The starting design is a nanobody (VHH) that sits against its target, an MGMT family protein, using both its CDR loops and one face of its framework.

Target sequence: MAGNRFYPACSTAVLDIAGQRLRVAWTHAGICAVEQESLGARRAMARRLQMDLTDATAPSSLRRALSTASRGRADDFPLDLSWARDFEREVLAAAREIPYGQTRSYSWLARAARRPLAVRAAASVMARNPLWLLVPCHRVIYADGRVGPYGSSGQRRKRELLAREGVHLKAPRAASRKRSYARPRTTPR

Starting nanobody: QVQLQESGGGLVQPGGSLRLSCAASGFTVNSDAMYWVRQAPEKGLEWVSTIPAKSDKAYYKDSVKGRFTVSRDNAKNTLYLQMNSLKPEDAAQYYCATTNQRGRSRHYRGQGTQVTVSS

In silico complex, binder last:
Amino acid sequence: MAGNRFYPACSTAVLDIAGQRLRVAWTHAGICAVEQESLGARRAMARRLQMDLTDATAPSSLRRALSTASRGRADDFPLDLSWARDFEREVLAAAREIPYGQTRSYSWLARAARRPLAVRAAASVMARNPLWLLVPCHRVIYADGRVGPYGSSGQRRKRELLAREGVHLKAPRAASRKRSYARPRTTPR
Amino acid sequence: QVQLQESGGGLVQPGGSLRLSCAASGFTVNSDAMYWVRQAPEKGLEWVSTIPAKSDKAYYKDSVKGRFTVSRDNAKNTLYLQMNSLKPEDAAQYYCATTNQRGRSRHYRGQGTQVTVSS
Repeated sequence: MAGNRFYPACSTAVLDIAGQRLRVAWTHAGICAVEQESLGARRAMARRLQMDLTDATAPSSLRRALSTASRGRADDFPLDLSWARDFEREVLAAAREIPYGQTRSYSWLARAARRPLAVRAAASVMARNPLWLLVPCHRVIYADGRVGPYGSSGQRRKRELLAREGVHLKAPRAASRKRSYARPRTTPR
Repeated sequence: QVQLQESGGGLVQPGGSLRLSCAASGFTVNSDAMYWVRQAPEKGLEWVSTIPAKSDKAYYKDSVKGRFTVSRDNAKNTLYLQMNSLKPEDAAQYYCATTNQRGRSRHYRGQGTQVTVSS
């Protein structure tokens, strides 16, 4: 038997990239996750990846890739998405191809991932995106051009990122307005 | 089934060159990211280089940059690692590897090929 499956070690470090402290995890195949460092972030990342993380020094090429991405420039540094289910992997890969200064709809994303009816599932993948900077989830919006419900602070951050790319979107609808029309649930008997 | 077979290793003097080959079956070498890792007795498994799917742009460990070159031959479904200006610290068992993304995402490697650098 010439080829064998193997389970590469997963390394982690905290990097200062453009003034932000980022928790990064990687294997020999590429970057697995990039998120803001915080209390408990390392443990949460390990659980999400289903991998034990070992502290290590990040390769210079990995640091350079993150720096490039932080400036909004295109980068194709390898990713290791072996932890992800097939659909999630397809969605993340498709989103990564969205060019700087452009947007795509959630329905486009579902179609690009070869599951055109799975629009809500594609949106969920974007909401849980563990590849900050490298997968530009802020470039995915509603088909009508609205940012959509992501919490007020999330919508503000997303609009800020798009504005830096020269993209200006319609004003968001307030999330609380939708809640003012409905009680949490009306349960008929 | 994904299979990888490395070849081209051997004994070479410092400053010499070798070309490693990685014959693939069960997937096309252009459709997935491919990478080289190596293992010496003292260091464990060490990343050497990666070439992304459908890309000619490869990434290298700093210590081999400028001396090693990764390439694909899609017609032969083969990945190459050209190693020039070899140093004693490059001596290792070399493996090519991939994450096959069709169906199940798994890491696969071959059995490796030995590179020995000695005067």

Numbering runs sequentially along each chain and follows no antibody scheme. The binder's Tyr35, Val37, Leu45 and Trp47 gather around target His28, while CDR2 lies against target Asp76, Phe77 and Pro78. CDR3 runs alongside target Arg5 and Phe6 and reaches target Asp80, Ser82 and Arg89.

All structures and effects here are computed rather than measured, with each effect drawn from a comparison of predicted interfaces. Each candidate makes replacements in the baseline, the best binder so far.

## An amide at position 103

Binder Gly103, in CDR3, only grazes target Asp86 and Arg89. What does p.Gly103Asn do?

The candidate scores about level with the baseline, which stays as it is. Asn103 merely brushes target Arg89, so the added side chain seems to find little to hold.

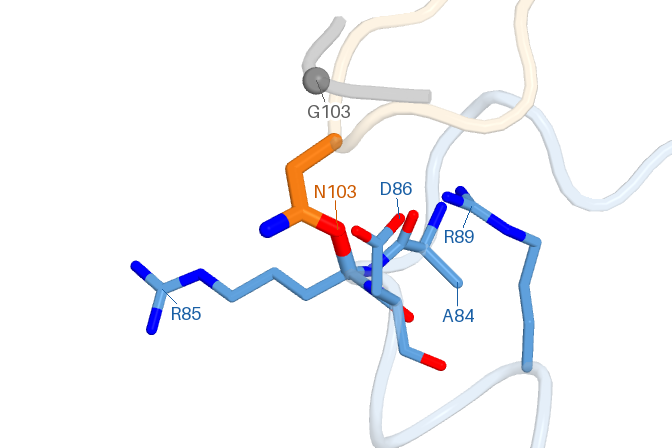
Replacement p.Gly103Asn near target Asp86 and Arg89, with the old binder laid onto the new pose, the old residue gray, the new one orange and target residues blue. The close-ups each come from a single predicted structure, whose polar contacts are dashed; some don't hold up in repeat predictions, and the text doesn't count them.

## Aspartate at position 101

Binder Gln101, in CDR3, rests against target Arg89 and hydrogen-bonds to it through its own backbone. How does p.Gln101Asp fare?

The predicted effect is neutral, and the replacement is not kept. Asp101 makes no steady target contact, despite a charge that could suit arginine. Elsewhere, binder Gln111 meets target Met1, which may offset the lost contact.

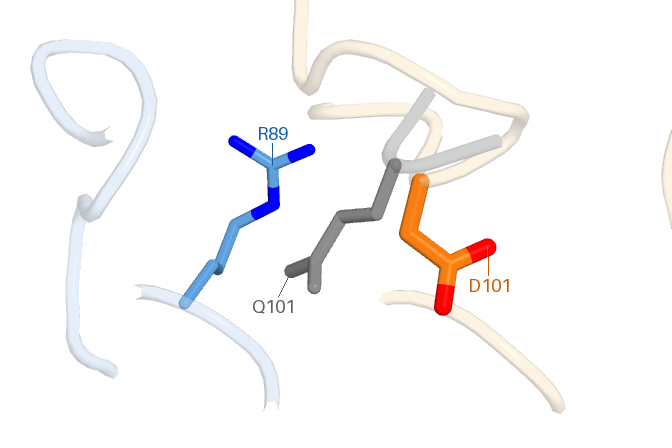
Replacement p.Gln101Asp, shown with target Arg89.

## Proline in two loops

Binder Pro52, in CDR2, lightly touches target Asp76 and Pro78, much as binder Gly103 does target Asp86 and Arg89. What follows from p.Pro52Ala + p.Gly103Pro?

The pair brings a large predicted gain and becomes the baseline. Both new residues remain at the fringe of the target, but binder Ala33 now packs against target Pro78 and binder Tyr59 against target Ser61, while binder Gln101 stops packing against target Arg89. Alanine may let CDR2 settle and proline may stiffen CDR3, though neither can be credited alone.

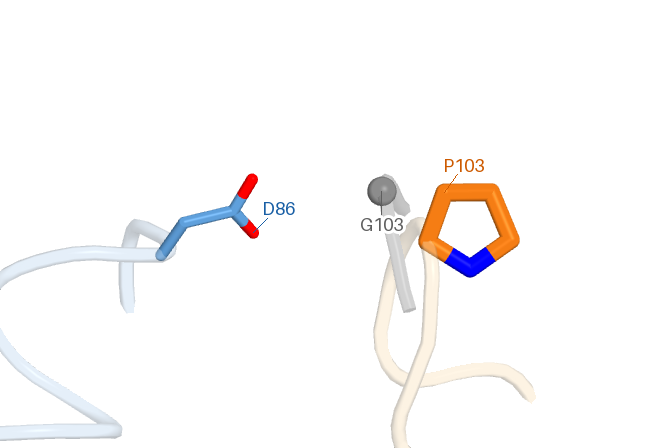
Replacement p.Gly103Pro, shown with target Asp86.

## The hydroxyl at position 35

In CDR1, binder Tyr35 lies against target His28 and Ala29. Does removing its hydroxyl with p.Tyr35Phe matter?

This is predicted to diminish binding sharply, so tyrosine stays. Phe35 keeps both partners, but binder Ala33 leaves target Pro78, and new contacts form with target Pro59 and Asp76. The hydroxyl may help position this face of the binder; the ring's own contacts do not explain the loss.

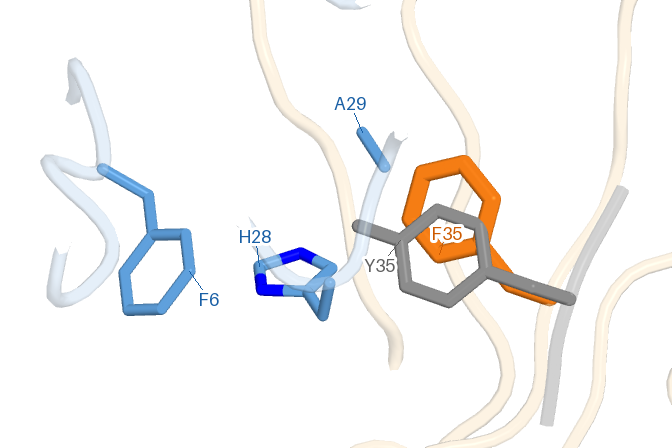
Replacement p.Tyr35Phe beside target Phe6, His28 and Ala29.

## Neighbours in CDR3

Binder Pro103 and Arg104 both skim target Asp86 and Arg89. What is the effect of p.Pro103Asn + p.Arg104Glu?

The predicted effect is strongly negative, and the pair is dropped. Asn103 grazes target Asp86, Glu104 has no steady partner, and binder Ser105 loses its packing with target Arg89. Added loop flexibility, the reversed charge or both could be responsible.

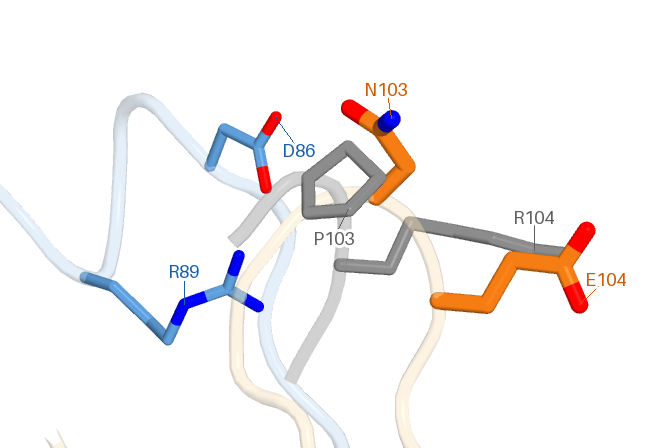
Replacements p.Pro103Asn + p.Arg104Glu with target Asp86 and Arg89.

## A ring at position 52

Binder Ala52 makes only glancing contact with target Asp76. How does the much larger side chain of p.Ala52Tyr compare?

It scores far below the baseline, so alanine remains. Tyr52 packs against target Asp76, Phe77 and Pro78, and binder Lys57 gains a salt bridge to target Asp76. These added contacts do not account for the result, although the bulky ring may strain the fit of CDR2.

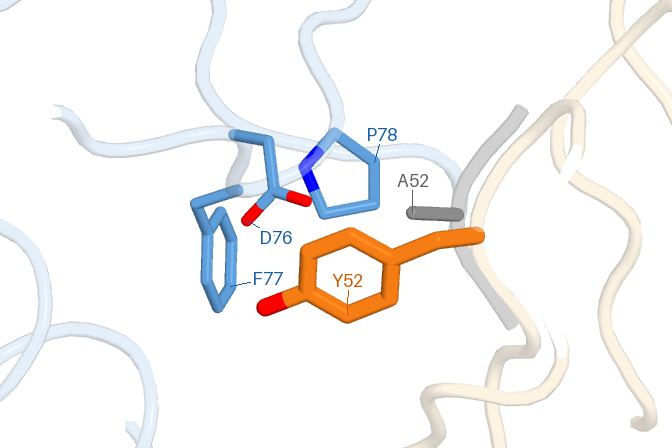
Replacement p.Ala52Tyr beside target Asp76, Phe77 and Pro78.

## A charge at position 59

Binder Tyr59, in CDR2, lies against target Ser61, Phe77 and Pro78 and hydrogen-bonds to the backbone of that phenylalanine. With acidic target residues nearby, what does p.Tyr59Arg do?

The replacement is expected to hurt badly and is set aside. Arg59 forms salt bridges with target Asp75 and Asp76 and still meets Phe77, but neither it nor binder Ala33 packs against target Pro78. This patch appears to suit a flat ring better than a flexible, charged chain.

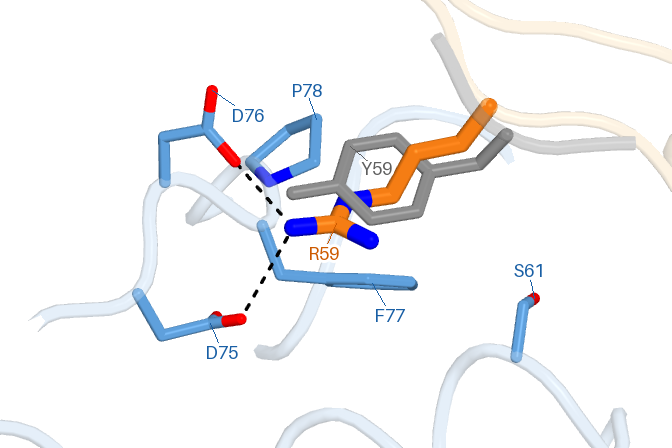
Replacement p.Tyr59Arg with target Ser61, Asp75, Asp76, Phe77 and Pro78.

## Glutamate at position 101

In the current baseline, binder Gln101 holds target Arg89 through a backbone hydrogen bond. What happens with p.Gln101Glu, which adds charge at nearly the same size?

A large predicted loss follows, and glutamine is retained. The backbone bond survives, but binder Ala33 parts from target Pro78 and binder Tyr59 from target Ser61. Since aspartate was neutral on the earlier baseline, this distant loosening may matter more than negative charge as such.

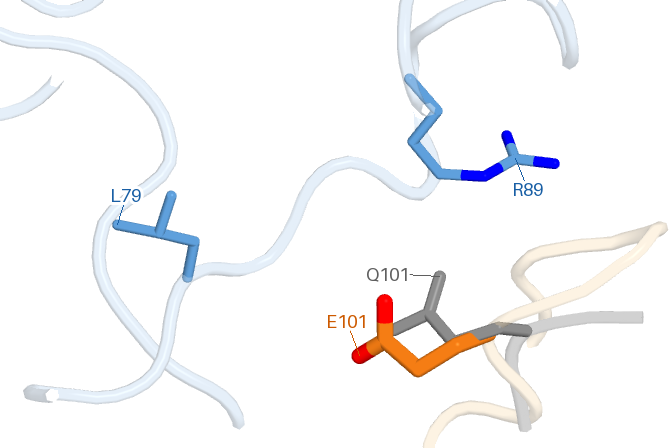
Replacement p.Gln101Glu near target Leu79 and Arg89.

## Both ends of CDR3

Binder Thr99 brushes target Ala29 and Asp80, and binder Tyr108 leans on target Arg5. How does p.Thr99Ser + p.Tyr108Phe fare?

This candidate scores far below the baseline and is not carried forward. Ser99 grazes only target Ala29, while Phe108 keeps target Arg5 and adds Gly3. Such small contact changes leave the loss unexplained; the missing methyl or hydroxyl may support the loop's shape.

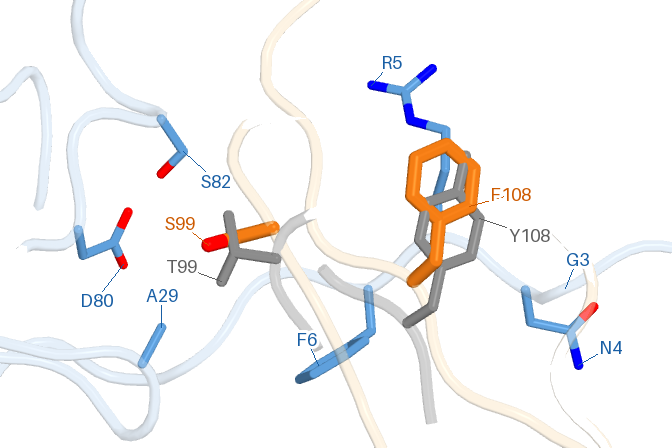
Replacements p.Thr99Ser + p.Tyr108Phe with target Gly3, Arg5, Ala29 and Asp80.

## A different ring at position 107

Binder His107, in CDR3, pairs backbone to backbone with target Phe6, packs against target Phe6, Pro8 and Ser82, and hydrogen-bonds to target Asp80 and Ser82. What comes of p.His107Tyr?

It is predicted to boost binding, and this candidate becomes the baseline. Tyr107 keeps only the packing with target Phe6 and Pro8, and the nanobody shifts. Binder Tyr35 and Val37 leave target His28, with the valine moving onto target Phe6. Binder Asn100 gains hydrogen bonds to the backbone of target Leu79 and Leu81, and binder Lys65 moves away from the like charge of target Arg64. The benefit probably comes from this new seating as a whole.

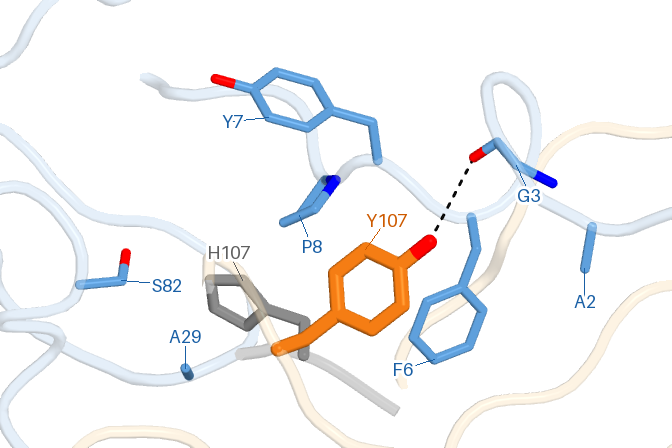
Replacement p.His107Tyr with target Phe6, Tyr7, Pro8 and Ser82.

## Tyrosine at position 101

Binder Gln101 now only skims target Asp86 and Arg89. What does p.Gln101Tyr bring?

The predicted effect is strongly negative, leaving the baseline unchanged. Tyr101 packs against target Leu81 and Arg89 and hydrogen-bonds to the leucine's backbone. However, the pose shifts: binder Asn100 loses its bonds to target Leu79 and Leu81, and binder Val37 returns from target Phe6 to His28. The ring seems to compete with its neighbour for the same stretch of target.

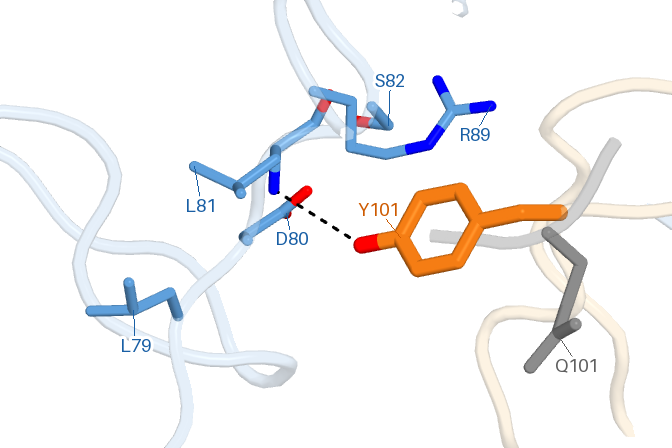
Replacement p.Gln101Tyr beside target Leu79, Leu81 and Arg89.

## Larger side chains in CDR1 and CDR3

Binder Ala33 sits against target Pro78, while binder Gln101 lightly touches target Asp86 and Arg89. How does p.Ala33Ile + p.Gln101Tyr compare with the baseline?

The pair gives a large predicted loss and is discarded. Ile33 only grazes target Leu79, and Tyr101 packs against target Leu81, Ser82 and Arg89. As the pose moves, hydrogen bonds from binder Ser55 to target Asp76 and from binder Asn100 to target Leu79 disappear. Tyrosine was unfavorable alone, so isoleucine's share is unclear.

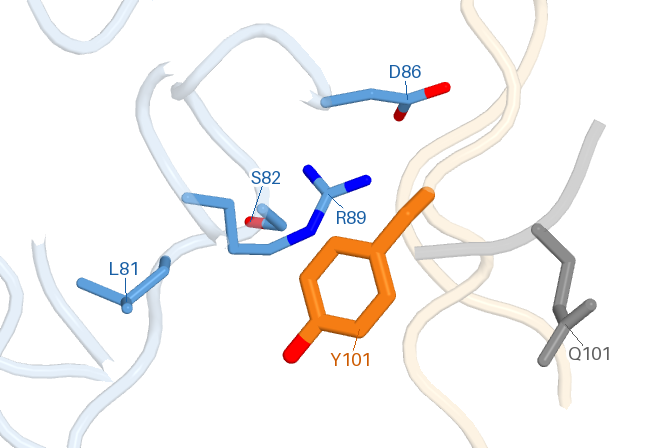
Replacement p.Gln101Tyr with target Leu81, Ser82, Asp86 and Arg89, the old binder laid onto the new pose.

## Threonines at positions 50 and 99

Binder Thr50, in CDR2, rests on target Pro78, and binder Thr99 now rests on target Asp80. What is the effect of p.Thr50Ile + p.Thr99Ser?

Together they are expected to hurt greatly, and both threonines stay. The binder cannot be placed reliably, so its new contacts are unknown. Serine at 99 has now appeared in two unfavorable pairs, which casts suspicion on it without isolating its effect.

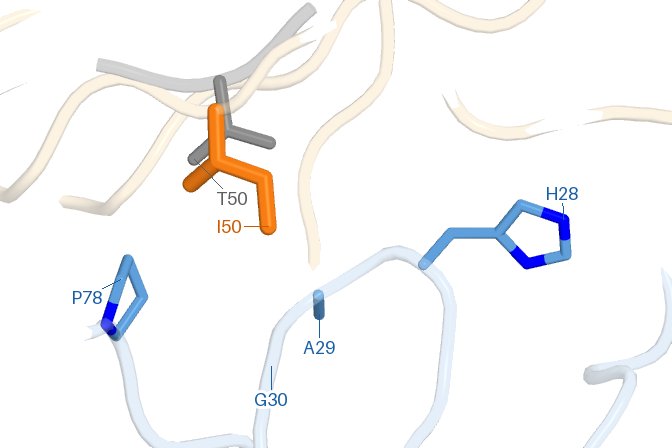
Replacement p.Thr50Ile with target His28, Ala29, Gly30 and Pro78.

## Positions 99 and 100

Binder Thr99 meets target Asp80. Next to it, binder Asn100 hydrogen-bonds to the backbone of target Leu79 and Leu81, packs against target Leu81 and Arg89, and bonds to that arginine through its own backbone. What does p.Thr99Gln + p.Asn100Trp do?

The pair is predicted to diminish binding severely and is not kept. No dependable pose emerges. Larger side chains may not fit so close to the target backbone, and tryptophan lacks asparagine's amide, but either replacement could be the cause.

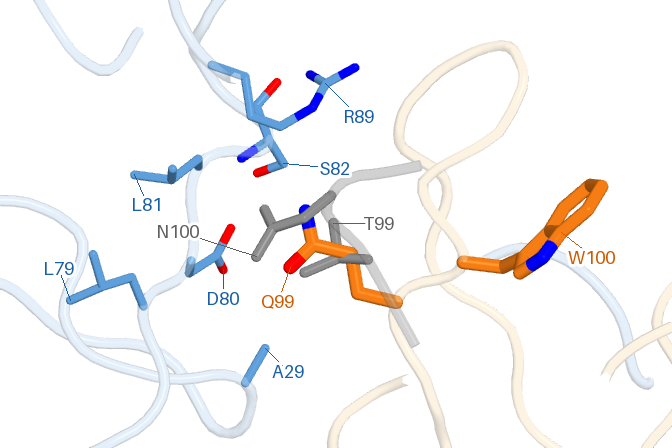
Replacements p.Thr99Gln + p.Asn100Trp with target Leu79, Asp80, Leu81 and Arg89.

## Histidine at position 102

Binder Arg102, in CDR3, forms a salt bridge with target Glu90 and packs against target Asp86 and Arg114, but lies near the like charges of target Arg89 and Arg114. How does p.Arg102His fare?

It scores far below the baseline, so arginine stays. The pose is too uncertain to read contacts from. Shorter and mostly uncharged, histidine probably gives up the salt bridge, which may outweigh any relief from repulsion.

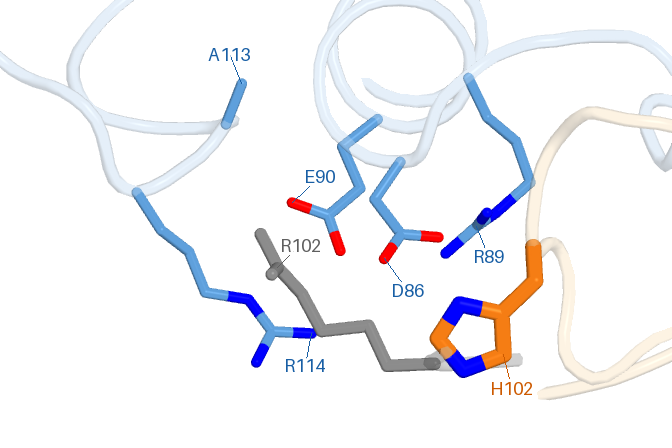
Replacement p.Arg102His laid onto the earlier design's pose, with target Asp86, Arg89, Glu90 and Arg114.

## What the predictions favor

The best design carries p.Pro52Ala + p.Gly103Pro + p.His107Tyr. It scores far above the start, and its interface is predicted with confidence.

Final nanobody: QVQLQESGGGLVQPGGSLRLSCAASGFTVNSDAMYWVRQAPEKGLEWVSTIAAKSDKAYYKDSVKGRFTVSRDNAKNTLYLQMNSLKPEDAAQYYCATTNQRPRSRYYRGQGTQVTVSS

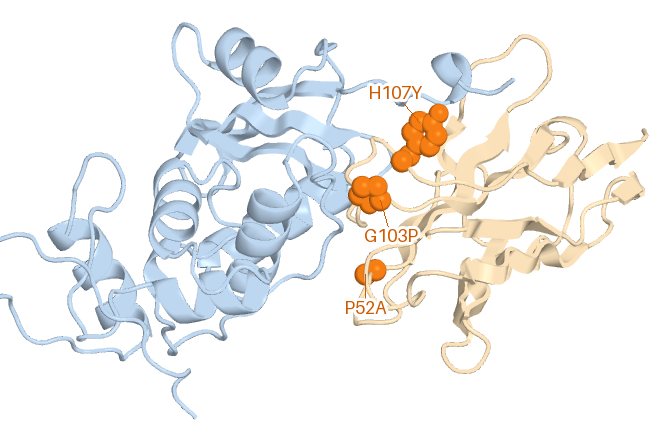
The whole final complex, with the target pale blue, the binder pale orange and the side chains that differ from the start as orange spheres.

The predictions favor hydrophobic and aromatic cover for target Phe6, supplied by binder Val37, Leu45, Tyr95 and Tyr107, with binder Trp47 and Tyr35 on target His28 and Ala29. Around target Pro78, they favor compact residues at binder positions 33, 50 and 52, alongside tyrosine at 59.

In CDR3, the preferred design has Thr99 against target Asp80, the small amide of Asn100 bonding to the target backbone, and the long, positive Arg102 reaching target Glu90. Binder Pro103 may steady the loop, while binder Arg104 lies along target Ser82 to Asp86, though their separate contributions are untested.

The predictions argue against tyrosine at binder position 52, tyrosine or glutamate at 101, arginine at 59, histidine at 102 and removal of the hydroxyl at 35. Extra contacts at a replaced residue are a poor guide here: what appears to count is how the whole nanobody sits afterward.